Engineer: The target is hybrid signal transduction histidine kinase I from Cytophagales.

Target sequence: MESSLAGVRVLIVDDNTLNLKLFSKLIAKWGAMTATAENGKQAVDMVRQHQENLTPYHVIIMDLQMPVMDGATACRTIREFDQSVVILAASANELLKEEMMLSGFTDCVLKPFDTAQLHEKLIASIT

Starting binder: SRPPTKDEARQALLREFRKWMREGEFDIAELWLMHMITLLGAGNPEVRRHAAALYEGRRRAAQ

The two are predicted to dock like this:
């Protein structure tokens, strides 16, 4: 399990600071490089910057309900310039496949989720 | 799927806290405890017991 995400660059997007800290520590423990954003606008700016700098994120964990810019809007915006990054929706409700495709999400993770669920979804997203 | 009940959420958070306590990962365990505080309140007797366990675990590991 340790280092299972070595070389993976993960962006964690959530307006809840506790979630940012927890997920960042868990994902880093698995060897990933992590960054955090507090809303959808910040996330879009960071994804664009990293793509321009040739250090693109491989996976984004995107909370759906955030102030300033929500996760669905952020996802659609990112897809205008990055078609390949994996974007996992973090949601309290299961999203239908059609709804995910309309917004550009790759998959979803149900909240609240545990360490095993988070790890499994991240591994699946890079395989 | 339906959202978990409060008791189901409590049990899931406690399971994670205990796992990371057993692993000696006290910083991670603390973050799970903070989720329990959000759910149950800082004055909750169960929360206070687990906070004490975390303090003791860190103290023993520092010896």
């Amino acid at each position: 399990m340790e280092s299972s995400l070595a070389g993976v660059r993960v962006l964690i997007v959530d307006d809840n600071t506790l979630n940012l800290k927890l997920f960042s520590k868990l994902i880093a423990k698995w060897g990933a490089m992590t960054a955090t954003a507090e809303n959808g606008k910040q996330a879009v700016d960071m994804v664009r910057q990293h793509q321009e700098n040739l250090t693109p994120y491989h996976v984004i964990i995107m909370d759906l309900q955030m102030p300033v810019m929500d996760g669905a809007t952020a996802c659609r915006t990112i897809r205008e310039f990055d078609q390949s990054v994996v974007i996992l929706a973090a949601s309290a409700n299961e999203l239908l496949k059609e709804e995910m495709m309309l917004s550009g999400f790759t998959d979803c993770v149900l909240k609240p989720f545990d360490t095993a669920q988070l790890h499994e979804k991240l591994i699946a997203s890079i395989t | 799927s339906r959202p978990p009940t409060k008791d189901e959420a409590r049990q899931a958070l406690l399971r994670e806290f205990r796992k990371w306590m057993r692993e000696g990962e006290f910083d991670i365990a603390e973050l799970w405890l903070m989720h329990m505080i959000t759910l149950l309140g800082a004055g909750n007797p169960e929360v206070r017991r687990h906070a004490a366990a975390l303090y003791e675990g860190r103290r023993r590991a520092a010896q």

All structures and binding effects discussed here are computed rather than measured.

What does A12Q, in the binder's first helix, do?

Analyst: Predicted binding is essentially unchanged. A12 has no lasting contact with the target, while the longer glutamine hydrogen-bonds to the backbone of target P112 and rests against D114. These additions bring no evident benefit, so the starting design remains the reference, the best so far against which each step is compared.

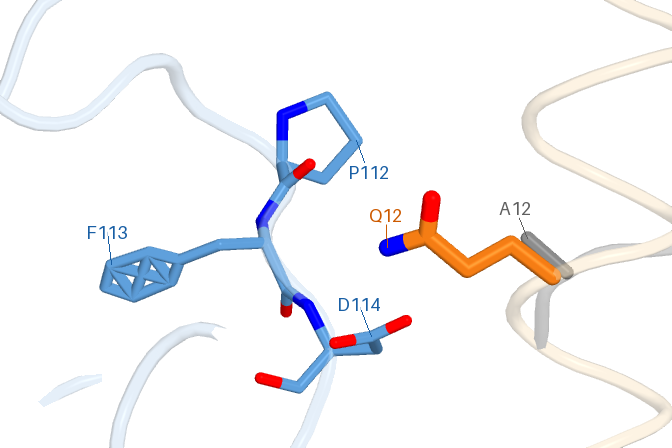
Binder A12Q near target P112, F113 and D114, with the old side chain gray, the new one orange and target residues blue. In every panel, a dashed line is a polar contact in that particular model; some don't hold up in repeat predictions, and the text doesn't count them.

Engineer: What about H35Y, in the binder's second helix?

Analyst: It improves predicted binding. Histidine lies against target L18 and hydrogen-bonds to N19. Tyrosine does both and also reaches target L22, so its longer ring probably covers more hydrophobic surface while still satisfying the polar partner. H35Y joins the reference.

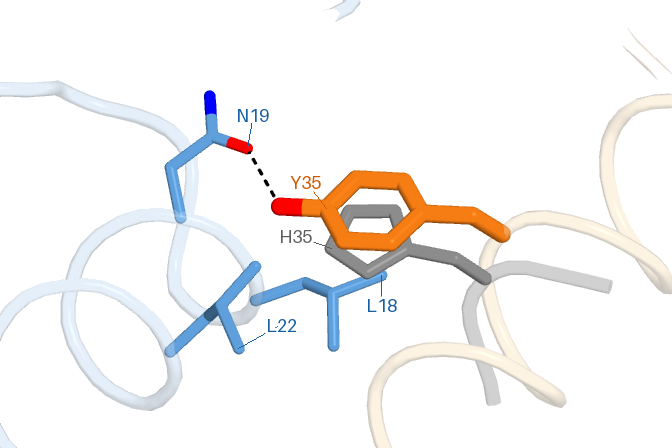
Binder H35Y beside target L18, N19 and L22.

Engineer: The next step pairs S1K at the binder's N-terminus with E25D in the loop between its helices. How does it fare?

Analyst: Predicted binding stays about the same, and neither is kept. Binder position 1 trades a glancing contact with target E94 for one with N93. The shorter D25 keeps the salt bridge to target K29 but loses glutamate's packing against it, apparently at little cost.

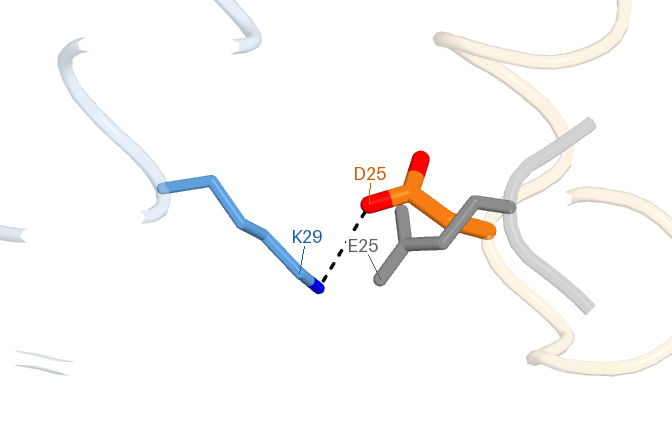
Binder E25D with target K29.

Engineer: And W32F, in the second helix?

Analyst: Predicted binding is greatly improved, and W32F is carried forward. Both rings contact target L22, but phenylalanine also meets T115. Elsewhere, binder K19 gains a hydrogen bond to target T115, and binder D27 a salt bridge to target K25, while binder E16 and L31 stop packing against target D114 and K25, respectively. The smaller ring may let the two helices settle more favorably onto the target.

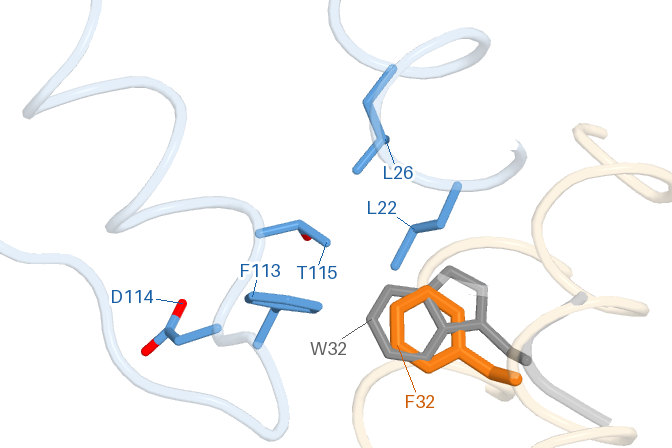
Binder W32F among target L22, L26, F113, D114 and T115.

Engineer: What happens with an aromatic residue in the loop, E25Y?

Analyst: There is no appreciable change in predicted binding, so the reference keeps E25. Tyrosine gives up the salt bridge to target K29 but still lies against that lysine. Contact between the ring and the lysine's long side chain may make up for the missing charge.

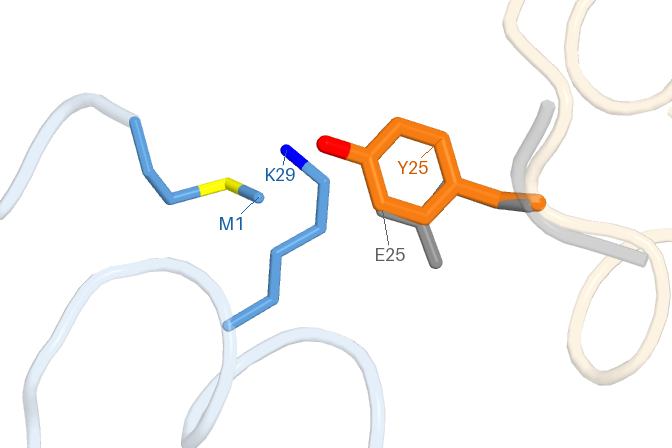
Binder E25Y with target M1 and K29.

Engineer: How does E16L, in the first helix, compare?

Analyst: It sharply reduces predicted binding and is dropped. Although E16 sits near the like charge of target D114, it packs against T115 and hydrogen-bonds to both that residue's backbone and its side chain. Leucine can form neither bond and touches target F113 instead. Binder K19 also loses its bond to T115. This polar network appears to outweigh any repulsion.

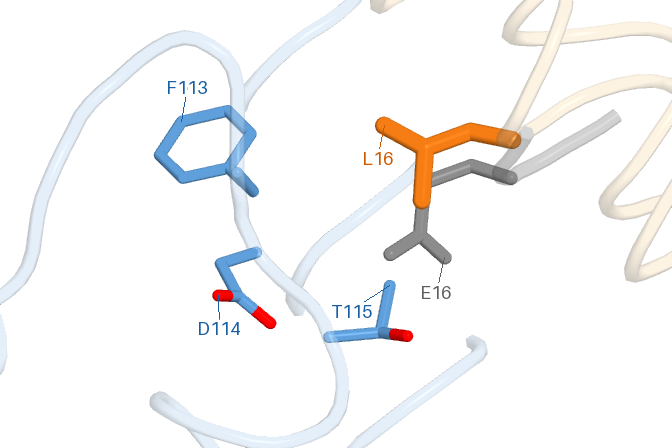
Binder E16L beside target F113, D114 and T115.

Engineer: Suppose the first helix takes L13K and W20N together?

Analyst: Predicted binding is greatly reduced, and the reference stands. W20 spans target L26, K29 and T115 and hydrogen-bonds to T115, whereas the small asparagine holds no stable contact. Binder F32 also parts from T115, and K13 loses leucine's faint touch on target P112. Losing the broad indole ring is the likelier cause, though this step cannot separate the two substitutions.

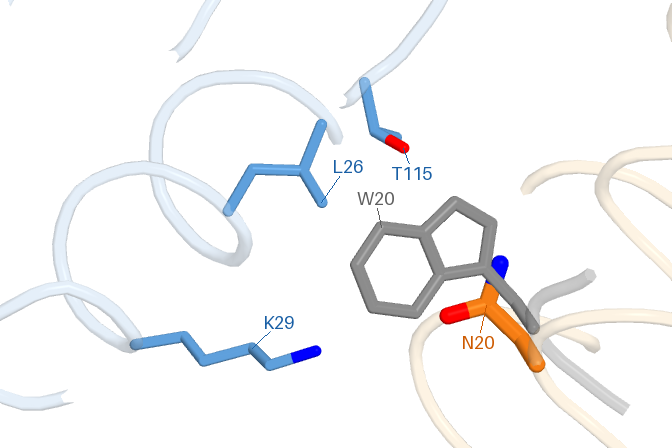
Binder W20N with target L26, K29 and T115.

Engineer: What does methionine do in the first helix, as E16M?

Analyst: It brings a large reduction in predicted binding, so E16 stays. Methionine still rests against target T115, but both of glutamate's hydrogen bonds disappear, along with the one from binder K19. Filling the space with a flexible nonpolar chain seems insufficient here.

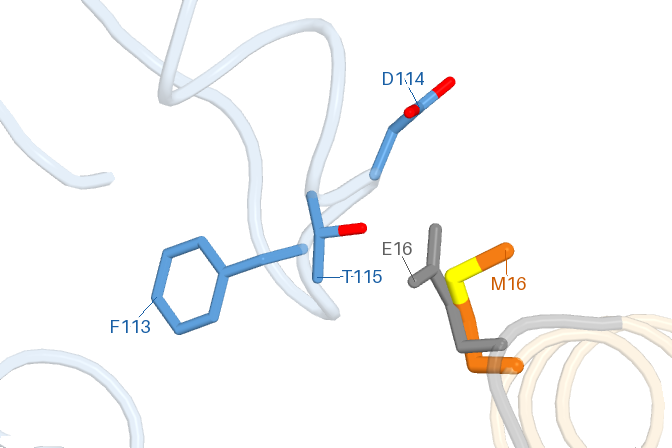
Binder E16M near target F113, D114 and T115.

Engineer: How about L13V in the first helix with L31Y in the second?

Analyst: Predicted binding is reduced, and both are set aside. The shorter valine loses a marginal contact with target P112. Y31 meets the same target residues as leucine, L18, K21 and L22, and binder E16 regains packing against target D114. These contacts don't explain the decline, and neither substitution can be singled out.

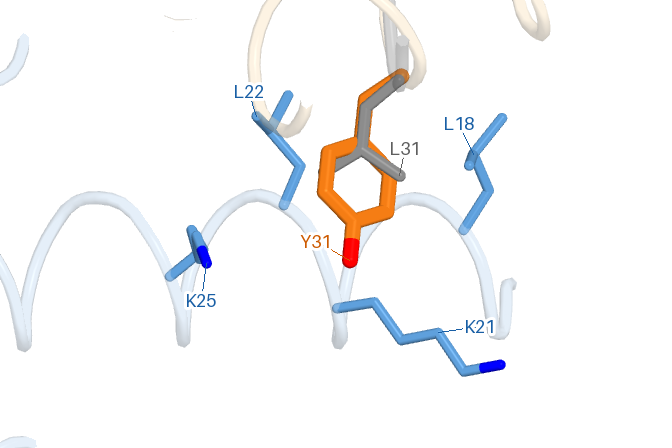
Binder L31Y among target L18, K21, L22 and K25.

Engineer: What follows from reversing a loop charge with E25R?

Analyst: The reversal reduces predicted binding and isn't kept. The salt bridge with target K29 gives way to two positive charges close together. Binder L13 and L31 gain packing against target P112 and K25, respectively, but repulsion probably outweighs that. This would also explain why neutral tyrosine is tolerated at the same position.

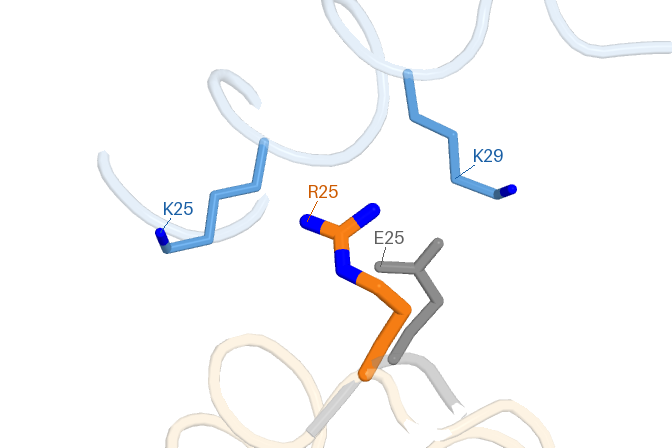
Binder E25R with target K25 and K29.

Engineer: And D27G, near the start of the second helix?

Analyst: Predicted binding is about level, and the reference retains D27. Aspartate packs against target K25 and forms a salt bridge with it, while glycine only grazes it. Binder L31 picks up contact with that lysine, which may compensate, or the salt bridge may simply contribute little.

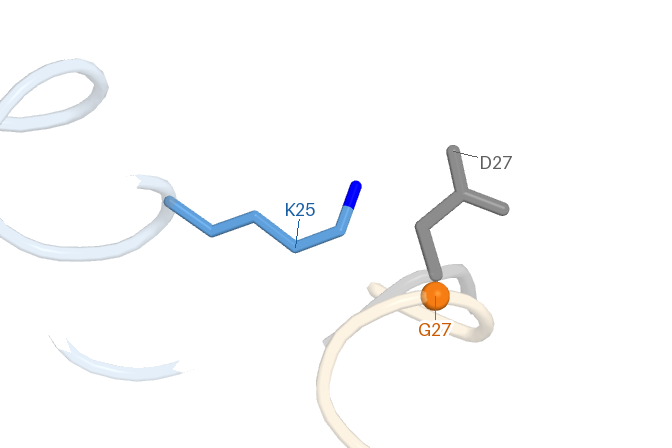
Binder D27G beside target K25.

Engineer: This step combines E16Q and D27Y, one in each helix. What is the result?

Analyst: Predicted binding is much reduced, so neither goes forward. Glutamine keeps the packing and side-chain hydrogen bond with target T115, but the backbone bond goes, as does the bond from binder K19. Y27 touches target K25 without a salt bridge. Since D27G loses that bridge harmlessly, E16Q is the stronger suspect, although tyrosine could add a cost of its own.

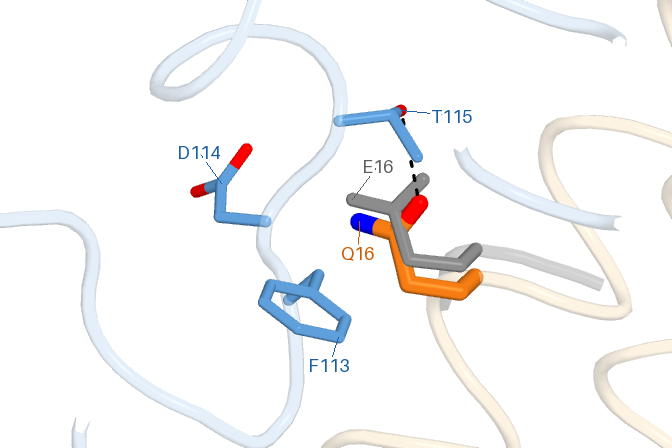
Binder E16Q with target F113, D114 and T115.

Engineer: What if A12Q returns alongside L13Y, its neighbor in the first helix?

Analyst: Together they improve predicted binding, and both enter the reference. Where alanine has no steady contact, Q12 lies against target P112 and hydrogen-bonds to the F113 backbone. Y13 settles against P112, which leucine only brushes, and binder E16 regains packing with target D114. Aromatic rings often pair well with proline, but tyrosine can't take sole credit, because the earlier A12Q step has a different reference.

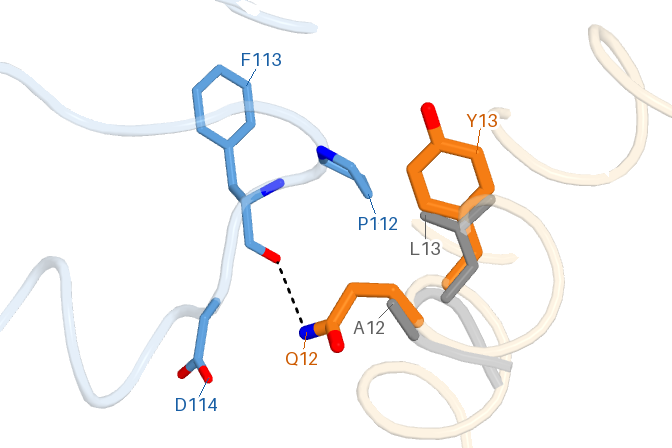
Binder A12Q and L13Y near target P112, F113 and D114.

Engineer: How do P4M, in the N-terminal loop, and E25Q, between the helices, perform?

Analyst: The pair reduces predicted binding, leaving the reference as it is. Methionine contacts target P112, as proline does. Q25 loses the salt bridge to target K29 and scarcely reaches it, whereas the tolerated aspartate and tyrosine each keep either the bridge or the packing. That could account for the decline, but so could losing proline's rigidity.

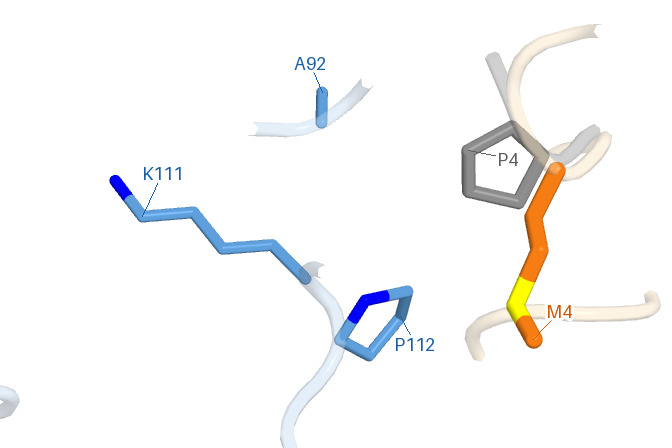
Binder P4M with target A92, K111 and P112.

Engineer: What about Q12H, in the first helix?

Analyst: Predicted binding is reduced, so Q12 remains. Histidine preserves the contact with target P112 and the bond to the F113 backbone, and adds packing against F113 and D114. Meanwhile, binder E16 loses its packing with D114. The ring may crowd that glutamate, but the contacts offer no clear explanation.

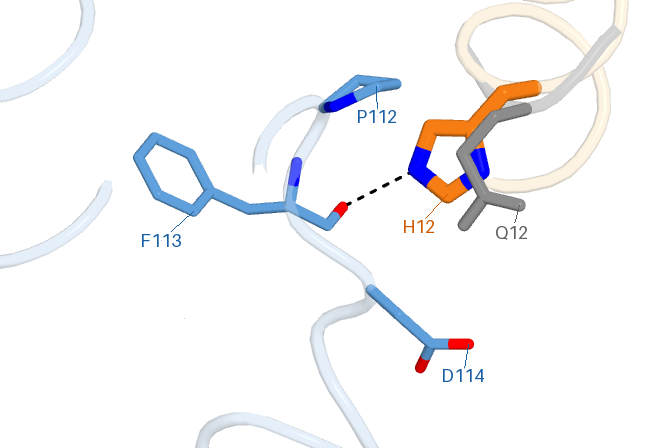
Binder Q12H beside target P112, F113 and D114.

Engineer: And E16G, in the same helix?

Analyst: Predicted binding is strongly reduced, and the substitution is discarded. Glycine retains none of glutamate's contacts with target D114 and T115, and binder K19 and F32 lose their hold on T115 too. Glycine may also loosen the helix, but every replacement of E16 loses the T115 backbone bond and the K19 bond, suggesting a shared cause.

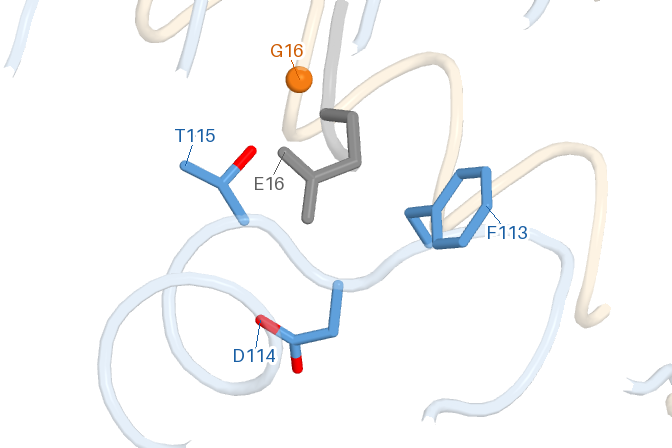
Binder E16G near target F113, D114 and T115.

Engineer: Which design comes out best overall?

Analyst: The one carrying A12Q, L13Y, W32F and H35Y. Its predicted binding is greatly improved over the start, and its interface is modelled with confidence.

Its sequence: SRPPTKDEARQQYLREFRKWMREGEFDIAELFLMYMITLLGAGNPEVRRHAAALYEGRRRAAQ

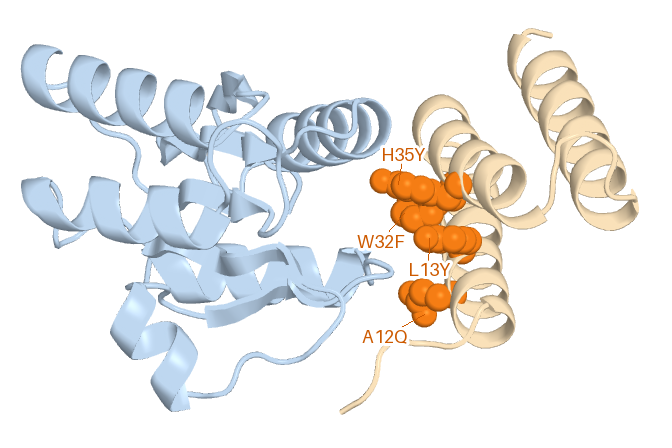
The whole final complex, with the target pale blue, the binder pale orange and the side chains of A12Q, L13Y, W32F and H35Y as orange spheres.

Engineer: So what does this target want from a binder?

Analyst: The predictions favor a hydrogen-bond network around target T115, formed by binder E16, K19 and W20. Beside it, they favor hydrophobic cover for target L18, L22 and L26 from binder W20, I28, L31, F32, M34 and Y35. Phenylalanine suits position 32 much better than tryptophan, and tyrosine at 35 combines packing with a bond to target N19. Along the target's P112 and F113 loop, binder Q12 and Y13 are favored as a pair, with P4 also in contact. Binder position 25 accepts an acid or tyrosine opposite target K29, while the salt bridge from position 27 looks dispensable.

The predictions argue most strongly against replacing binder E16, despite the nearby negative charge. They also disfavor arginine at 25 and histidine at 12. Shrinking W20 looks costly, and tyrosine at 31 questionable, though both judgments rest on paired substitutions.